Scientist: The target is a bacterial HD domain-containing protein, with this sequence: MNNAIENLVELAKPFYEGQSADHDFDHINRVMQLCLKLGEKEKANLTILKAAALLHDVVSVPKNHPKRTEASRMAAEKGVELMKEAGFDDEDCRKAFDVILEHSFSLGKKPSSIESAILQDADRIDALGAIGVMRMVSCGAKFKAKYYESMDPFALNREYDDKKFTLDHFYTKLFKLPDLMNTDSGKEEAAKRVSFMKKFVEQLKNEIYF

The starting design is a helical minibinder of 75 residues: SRRQRAINEVQAMKRSHRQVALAILATMDAIEAAGGGGDPALQALLSALKAEFKRQKEEIERYARRNGLEYMLEQ

Folding the sequences together gives this model.
């Protein structure tokens, strides 16, 4: 069993080489560690969580891409191929397939297992906290977004547009995530990370209005 | 100079606009601390500040355009 996970890491790792920071192996490792920590608290199957976390982005598309569900199905199929090659049994492969397939479900759609719930939470939690700020700014740069609208940084008299103004993303999505977690342990971690992000935004307000 | 006076006026208008923004944000914080939305006085204050914020933005934009200072709207 330990050999199978180690084998799986070696088989999966090349799929993440050359990827952007949003989908690189460092992202995968953070999601895996989150899955293990939440999984211990939720008494989930840690072997399934390790495998699914490792494999969930082997086939990926940009966030909110129309083929997001198809990419997750393809990742689940490729993931099972790699798991069989690494020495996992059929039952573990079947469970991991469902977890990988479901990781891209829309917010609010119910996962079929605690492991699926945890992977969804862990992947979303990696958009939060200090790492989340770095990822958000990186994403905004891809859109050539301004950090904020000069005359109305906090959208006090305009609608949010997080493709144009990176700061808006805190309010349109990130601060809402704790209440959208599937698990209590996921909610606790998300809330902690959002608390940090709110302190960051308070300092940003002070610097903009200096 | 006429141009320097116009620049000084846009800067003064922007300082006032910033103070109204800070007042809105502080009022929103006070509403949240009080359990969200129940105090009619805080809600009335928020509404008045938002109306003034909008009025000031429109006035700044018109004044800047009239004086060739549109670049100051992006600073």
């Amino acid at each position: 069993m330990n050999n199978a996970i180690e084998n799986l890491v070696e088989l999966a790792k090349p799929f993440y080489e050359g990827q952007s920071a949003d989908h690189d192996f460092d992202h995968i490792n953070r999601v895996m560690q989150l899955c293990l920590k939440l999984g211990e608290k939720e008494k989930a199957n840690l072997t399934i969580l390790k495998a699914a976390a490792l494999l969930h982005d082997v086939v990926s598309v940009p966030k909110n891409h129309p083929k997001r569900t198809e990419a997750s199905r393809m990742a689940a199929e490729k993931g099972v191929e790699l798991m069989k090659e690494a020495g996992f049994d059929d039952e573990d492969c079947r469970k991991a397939f469902d977890v990988i397939l479901e990781h891209s479900f829309s917010l609010g759609k119910k996962p079929s297992s605690i492991e699926s719930a945890i992977l969804q939470d862990a992947d979303r939690i990696d958009a939060l906290g200090a790492i989340g700020v770095m990822r958000m700014v990186s994403c905004g740069a891809k859109f050539k977004a301004k950090y904020y609208e000069s005359m109305d940084p906090f959208a006090l008299n305009r609608e949010y547009d997080d493709k144009k103004f990176t700061l808006d993303h805190f309010y349109t999505k990130l601060f809402k995530l704790p209440d959208l977690m599937n698990t209590d342990s996921g909610k606790e971690e998300a809330a902690k990370r959002v608390s940090f992000m709110k302190k960051f935004v308070e300092q940003l307000k002070n610097e903009i209005y200096f | 100079s006429r141009r320097q006076r116009a620049i000084n006026e846009v800067q003064a208008m922007k300082r006032s606009h910033r103070q109204v923004a800070l007042a809105i944000l502080a009022t929103m914080d006070a509403i949240e601390a009080a359990g969200g939305g129940g105090d009619p006085a805080l809600q009335a204050l928020l509404s008045a500040l938002k109306a003034e914020f909008k009025r000031q933005k429109e006035e700044i934009e018109r004044y800047a355009r009239r004086n060739g200072l549109e670049y100051m709207l992006e600073q």

What is the site like?

Colleague: The target's loops supply Ser150, Met151, Asp152, Phe154, Leu156 and Asn157, and its helical part supplies Lys198, Glu202, Lys205 and Tyr209. All structures and binding effects here are computed, not measured.

Scientist: Each variant alters the binder and is compared with the running best, initially the starting design. What is the predicted verdict on phenylalanine 53 to tyrosine with lysine 54 to alanine?

Colleague: Neutral. On the binder's second helix, Tyr53 still packs against the target's Asp152, Leu156 and Asn157, and its hydroxyl adds a hydrogen bond to Asp152. But Ala54 hardly reaches Asn157, and binder Lys57 loses its salt bridge to target Glu149. Gains and losses may cancel, and neither substitution is kept.

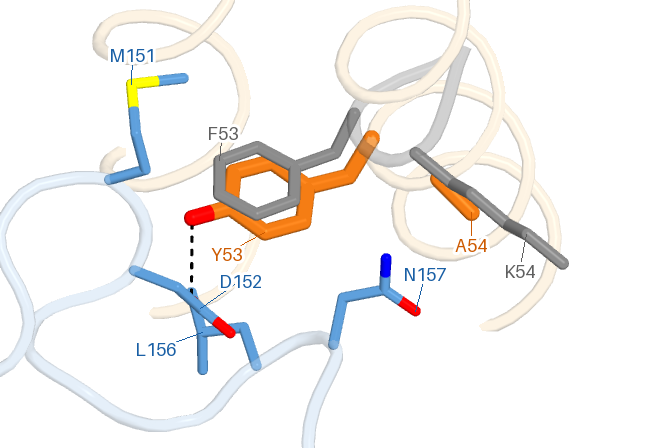
Phenylalanine 53 to tyrosine and lysine 54 to alanine beside target Met151, Asp152, Leu156 and Asn157, with old side chains gray, new ones orange and target residues blue. In every panel, a dashed line is a polar contact in that particular model; only those that persist from model to model count as bonds in the text.

Scientist: Is predicted binding impaired by lysine 14 to valine with lysine 54 to leucine?

Colleague: No, it's preserved, and the running best stands. Val14, on the first helix, gains packing on target Met151, and Leu54 maintains the contact with Asn157. However, binder Arg18 loses its hydrogen bonds to the backbone of target Tyr209 and Phe210, and Lys57 loses its salt bridge.

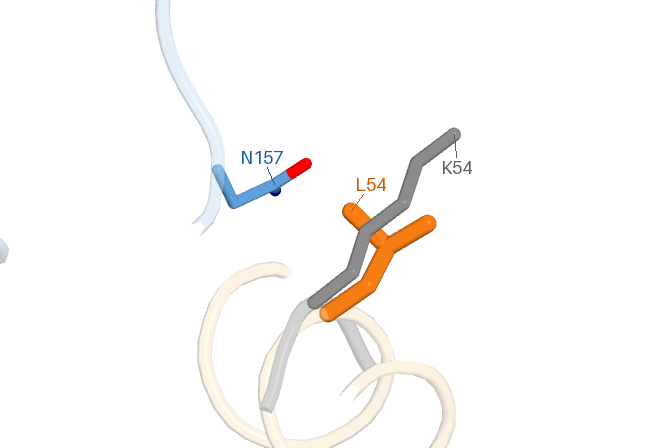
Lysine 54 to leucine beside target Asn157.

Scientist: What is the predicted consequence of phenylalanine 53 to tyrosine with alanine 64 to valine?

Colleague: Improvement. Tyr53 hydrogen-bonds to target Asp152 and the Met151 backbone, and binder Leu22 gains packing on Lys205, though the Arg18 hydrogen bonds and Lys57 salt bridge go. Position 64 has no steady target contact either way. Tyrosine seems suited to this partly polar loop, but its contribution isn't isolated. Both substitutions enter the running best.

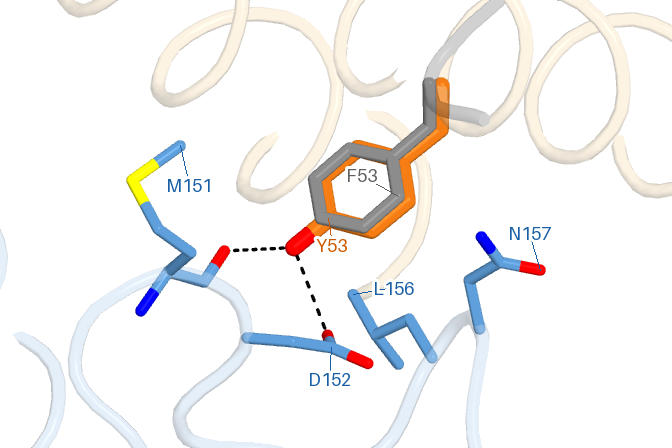
Phenylalanine 53 to tyrosine beside target Met151, Asp152, Leu156 and Asn157.

Scientist: Is leucine 25 to glutamate with tyrosine 53 to phenylalanine predicted to improve on the running best?

Colleague: No, it's a large step backward, with no reliable binding pose. Leu25, on the first helix, had packed against target Phe154, Leu156 and Lys205, and a charge probably suits that largely nonpolar patch poorly. Phe53 also lacks the hydrogen-bonding hydroxyl.

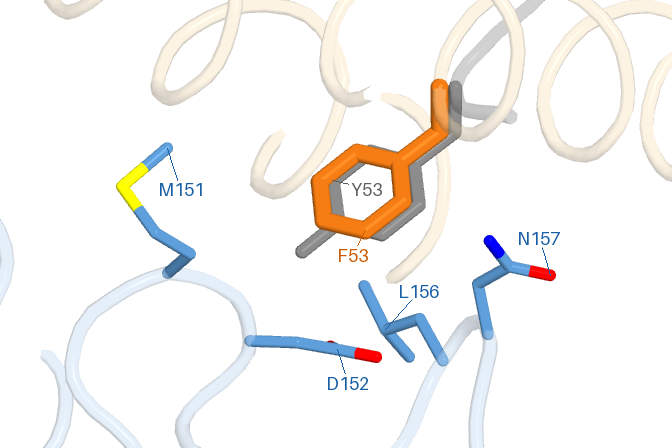
Tyrosine 53 to phenylalanine beside target Met151, Asp152, Leu156 and Asn157.

Scientist: Does modelled binding get worse or better with arginine 18 to tyrosine and glutamate 32 to tryptophan?

Colleague: Much worse, most likely. Tyr18 packs on target Tyr209 as arginine did, while Trp32 lacks even glutamate's faint contact with Lys198. Binder Leu25 also loses Phe154, so the first helix may sit less well.

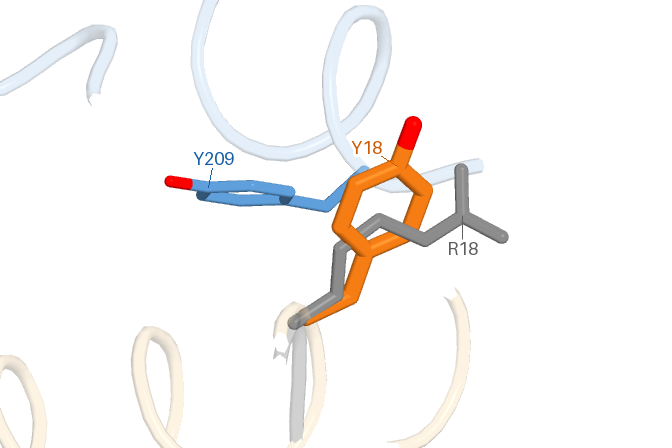
Arginine 18 to tyrosine beside target Tyr209.

Scientist: What is the predicted verdict on histidine 17 to phenylalanine with arginine 18 to glutamine?

Colleague: Beneficial, so both are carried forward. Histidine only grazed target Met151, whereas Phe17 packs against it, a natural pairing of nonpolar side chains. Gln18 retains the contact with Tyr209, although binder Tyr53 loses its bond to the Met151 backbone. Either substitution could account for the gain.

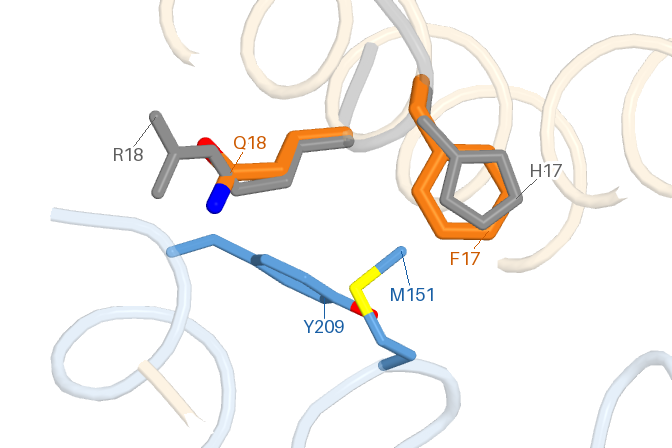
Histidine 17 to phenylalanine and arginine 18 to glutamine beside target Met151 and Tyr209.

Scientist: Is predicted binding impaired by leucine 22 to phenylalanine with lysine 54 to phenylalanine?

Colleague: Yes, severely, and the pose becomes uncertain. Leu22 had fitted against target Lys205 and Tyr209, and Lys54 against Asn157. A rigid ring may be too bulky at either position.

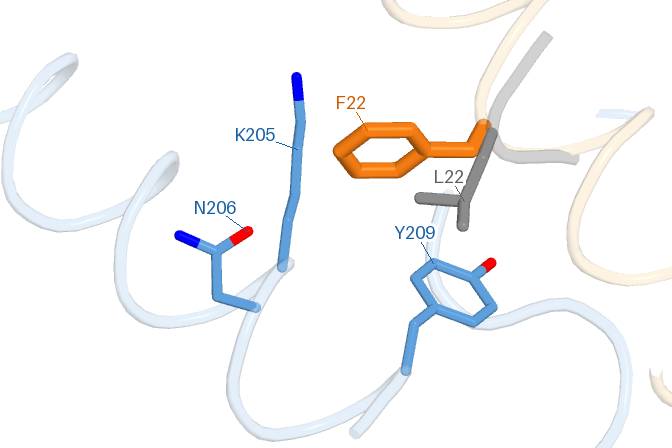
Leucine 22 to phenylalanine beside target Lys205, Asn206 and Tyr209.

Scientist: What is predicted for phenylalanine 17 to leucine with methionine 28 to tryptophan?

Colleague: Decline. Trp28 packs on target Leu156, which methionine merely brushed, but binder Leu25 loses that contact, and Leu17 scarcely reaches Met151. These losses seem to outweigh new contacts elsewhere, including hydrogen bonds to the target loop's backbone.

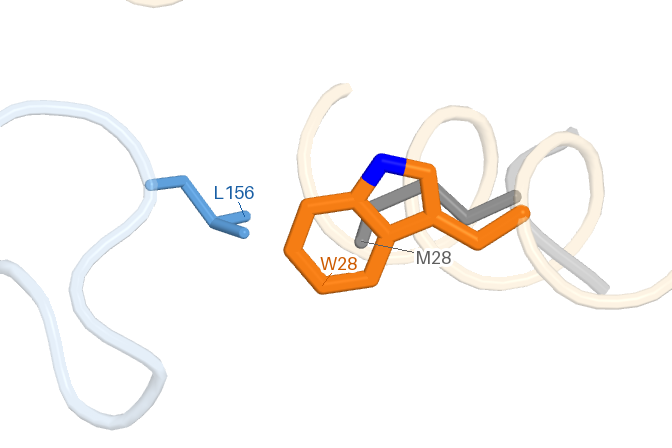
Methionine 28 to tryptophan beside target Leu156.

Scientist: Is arginine 15 to tyrosine with alanine 21 to arginine expected to improve on the running best?

Colleague: No, it falls far behind and has no dependable pose. Arg15 had no steady target contact, but Ala21 lay against target Tyr209. I suspect a long, charged side chain doesn't fit there.

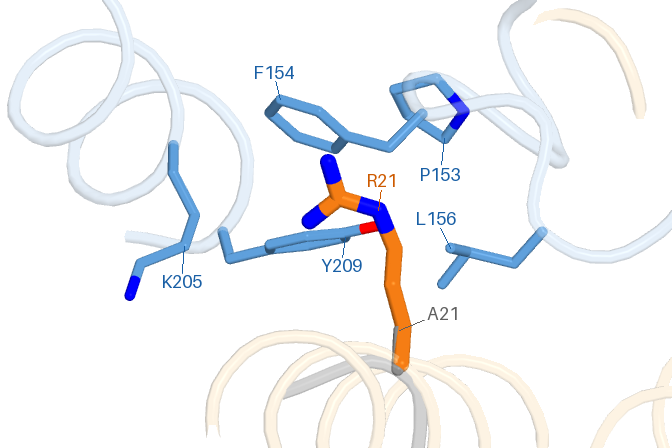
Alanine 21 to arginine, laid onto the earlier design's pose, beside target Pro153, Phe154, Leu156, Lys205 and Tyr209.

Scientist: Does predicted binding get worse or better with lysine 14 to isoleucine and leucine 25 to glutamate?

Colleague: Far worse, with no convincing pose. Lys14 only skimmed target Met151, so the likelier cause is again a charge replacing leucine against Phe154 and Leu156.

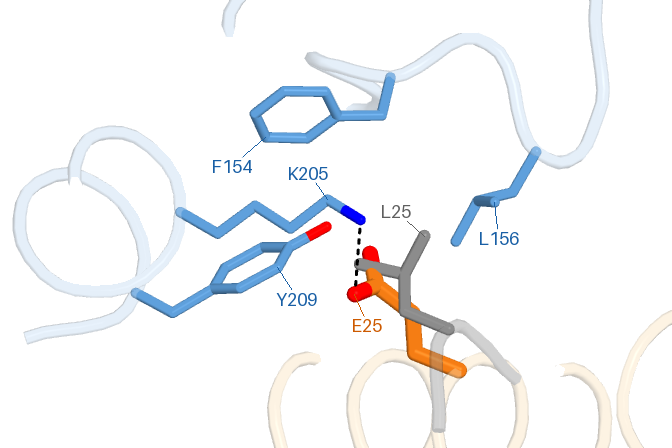
Leucine 25 to glutamate beside target Phe154, Leu156, Lys205 and Tyr209.

Scientist: What is the computed verdict on lysine 14 to serine with glutamine 75 to aspartate?

Colleague: Detrimental. Ser14 gives up a faint contact with target Met151, while the binder's last residue stays marginally in touch with Ser150. Binder Lys57 gains packing on Met151, but Glu32 loses a salt bridge that it makes to target Lys198 in the running best. These shifts don't clearly explain the decline.

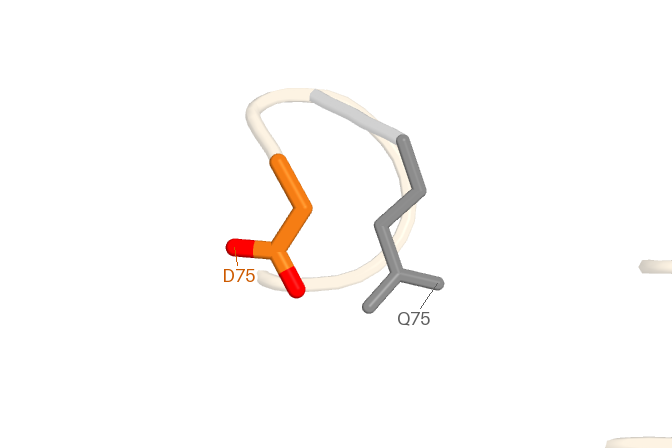
Glutamine 75 to aspartate, with no target residue close enough to be drawn.

Scientist: Is modelled binding impaired by glutamine 18 to leucine with isoleucine 60 to tryptophan?

Colleague: Yes, greatly, and no trustworthy pose emerges. Gln18 had rested on target Tyr209, and Ile60, on the second helix, on Met151. Tryptophan may crowd that methionine, though Leu18 could also be responsible.

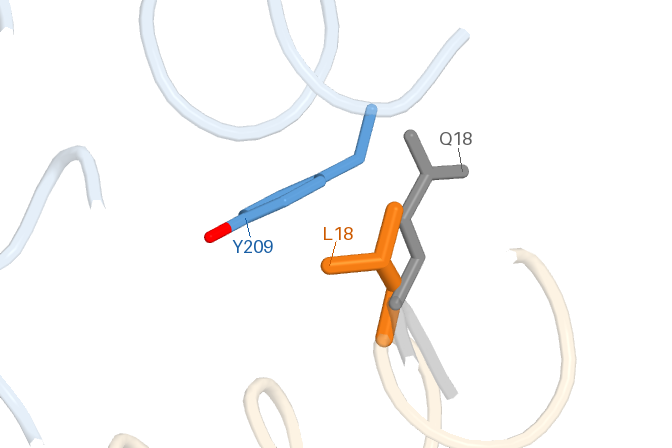
Glutamine 18 to leucine beside target Tyr209.

Scientist: What is the predicted effect of leucine 25 to phenylalanine with lysine 57 to methionine?

Colleague: None, so neither is kept. Phe25 holds leucine's contacts and adds target Tyr209, suggesting that the patch accepts a larger nonpolar group. Met57 packs on Asp152, which lysine only grazed, but the binder's salt bridge to Lys198 disappears.

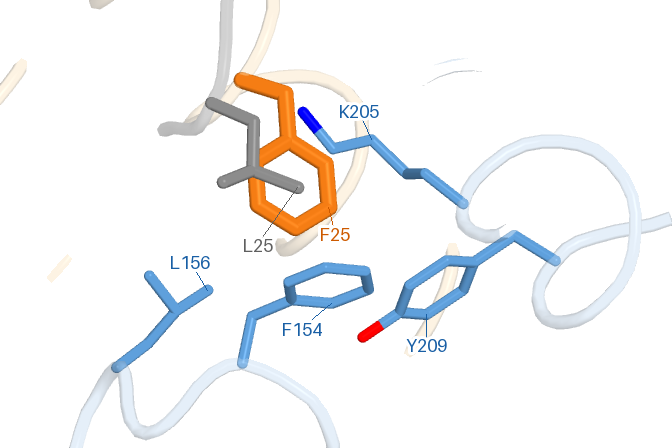
Leucine 25 to phenylalanine beside target Phe154, Leu156, Lys205 and Tyr209.

Scientist: Is phenylalanine 17 to histidine with lysine 57 to leucine a predicted improvement on the running best?

Colleague: No, roughly equal, so the running best stays. His17 loses most contact with target Met151, but binder Leu57 and Lys14 now pack there, and Tyr53 regains its backbone bond. Perhaps that methionine can be covered from several positions.

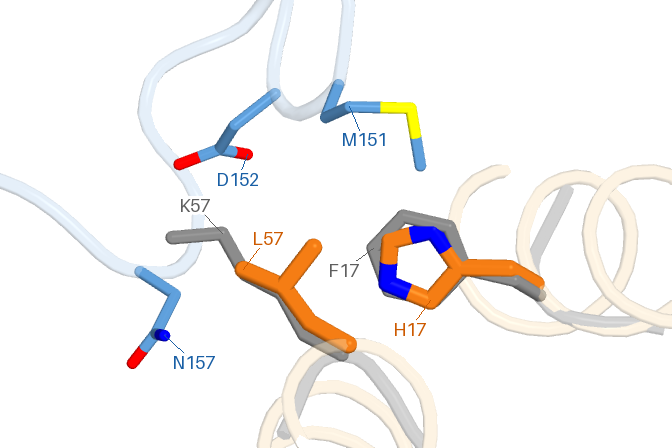
Phenylalanine 17 to histidine and lysine 57 to leucine beside target Met151, Asp152 and Asn157.

Scientist: Is binding expected to get worse or better with leucine 25 to lysine and tyrosine 53 to leucine?

Colleague: Much worse, without a credible pose. Lys25 would bring a positive charge to the nonpolar patch, near the target's own Lys205. Leu53 gives up both the ring that lay along the loop and the hydroxyl that bonded to Asp152. Either could be costly.

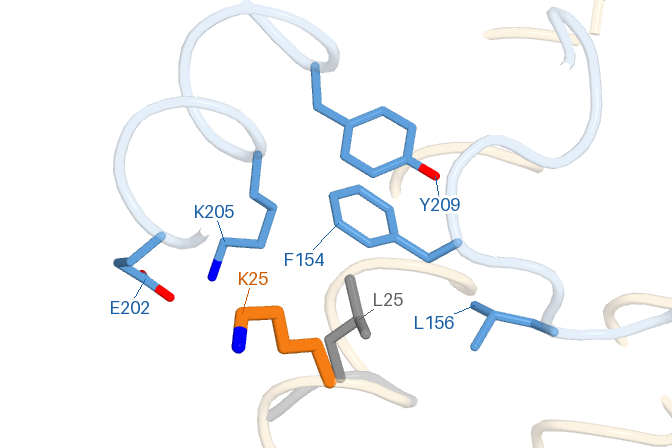
Leucine 25 to lysine, laid onto the earlier design's pose, beside target Phe154, Leu156, Glu202, Lys205 and Tyr209.

Scientist: What is the predicted verdict on leucine 25 to glutamate with leucine 73 to isoleucine?

Colleague: Strongly detrimental. Ile73, on the third helix, keeps leucine's contact with target Met151. Glu25 forms a salt bridge with Lys205, but abandons Phe154 and Leu156 and sits near the like-charged Glu202. Binder Glu32 also loses its bridge to Lys198. The new charge pair apparently cannot replace the nonpolar packing.

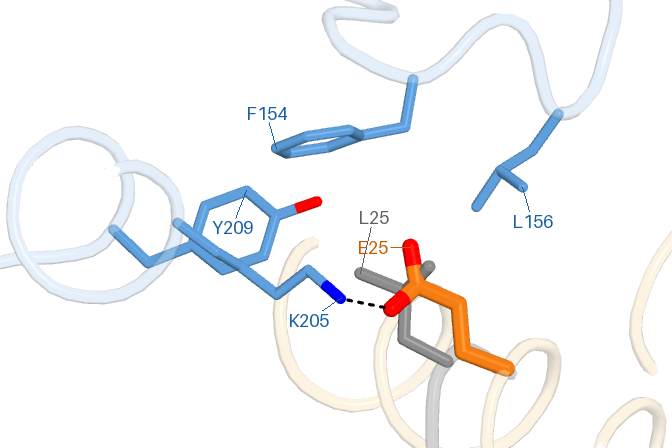
Leucine 25 to glutamate beside target Phe154, Leu156, Lys205 and Tyr209.

Scientist: Is predicted binding impaired by lysine 57 to asparagine with glutamate 74 to arginine?

Colleague: Yes, impaired. Asn57 loses lysine's light contacts with target Asp152 and Asn157. Yet position 74, previously just brushing Ser150, gains a backbone hydrogen bond to it, and binder Tyr53 bonds to the Met151 backbone. The contacts leave this decline unexplained.

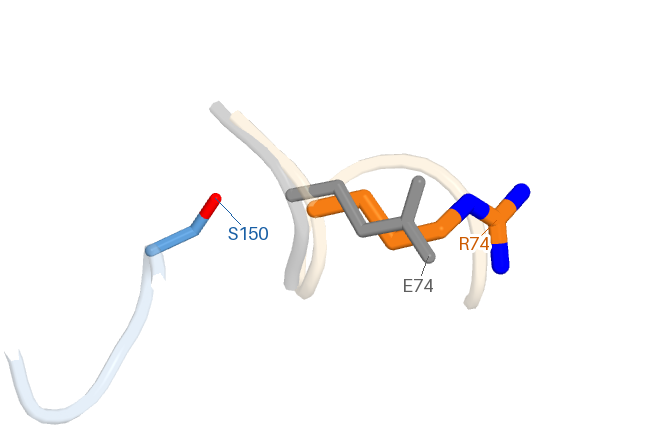
Glutamate 74 to arginine beside target Ser150.

Scientist: What is predicted for arginine 15 to phenylalanine with leucine 73 to tyrosine?

Colleague: Decline. Position 15 still has no steady target contact, while Tyr73 preserves the packing on target Met151 and adds a backbone hydrogen bond to Ser150. Nothing in those contacts accounts for the drop.

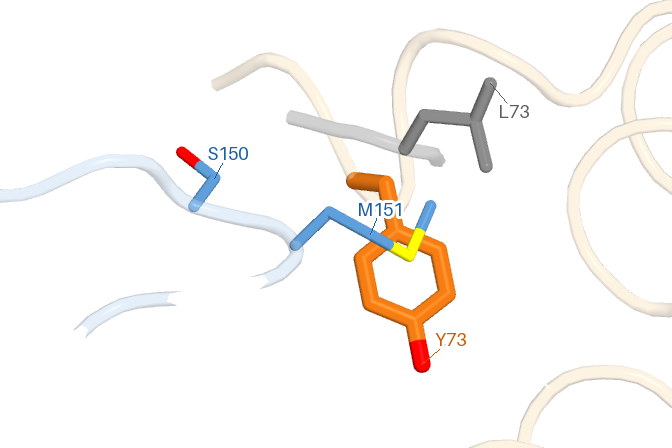
Leucine 73 to tyrosine beside target Ser150 and Met151.

Scientist: Which design comes out best overall?

Colleague: The one combining histidine 17 to phenylalanine, arginine 18 to glutamine, phenylalanine 53 to tyrosine and alanine 64 to valine. Its interface is confidently modelled, and its predicted binding is far better than the starting design's.

Its sequence is: SRRQRAINEVQAMKRSFQQVALAILATMDAIEAAGGGGDPALQALLSALKAEYKRQKEEIERYVRRNGLEYMLEQ

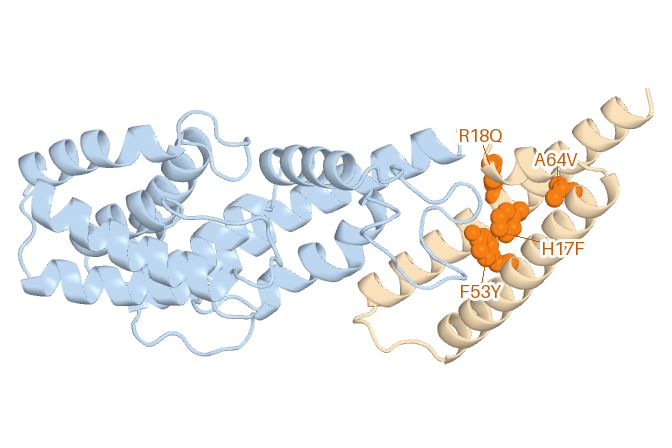
The final complex, with the target pale blue, the binder pale orange and side chains that differ from the start as orange spheres.

Scientist: So what does this target want from a binder?

Colleague: The predictions favor a nonpolar core with polar partners at its edges. Binder position 25 needs a hydrophobic side chain, leucine or possibly phenylalanine, against target Phe154, Leu156 and Lys205, with Ile24 also covering Leu156. Small Ala21, along with Gln18 and Leu22, accommodates target Tyr209, while Phe17, Ile60 and Leu73 gather around Met151. Tyrosine at binder position 53 offers the loop both a ring and a hydrogen bond to Asp152. At the edges, binder Lys54 meets Asn157, and Glu32 pairs with Lys198.

The predictions argue most consistently against a charge at position 25. Extra bulk at 21, 22, 28 or 60 also looks risky, though each came with a second substitution. An added hydrogen bond or salt bridge does not guarantee better predicted binding, especially when it costs nonpolar packing.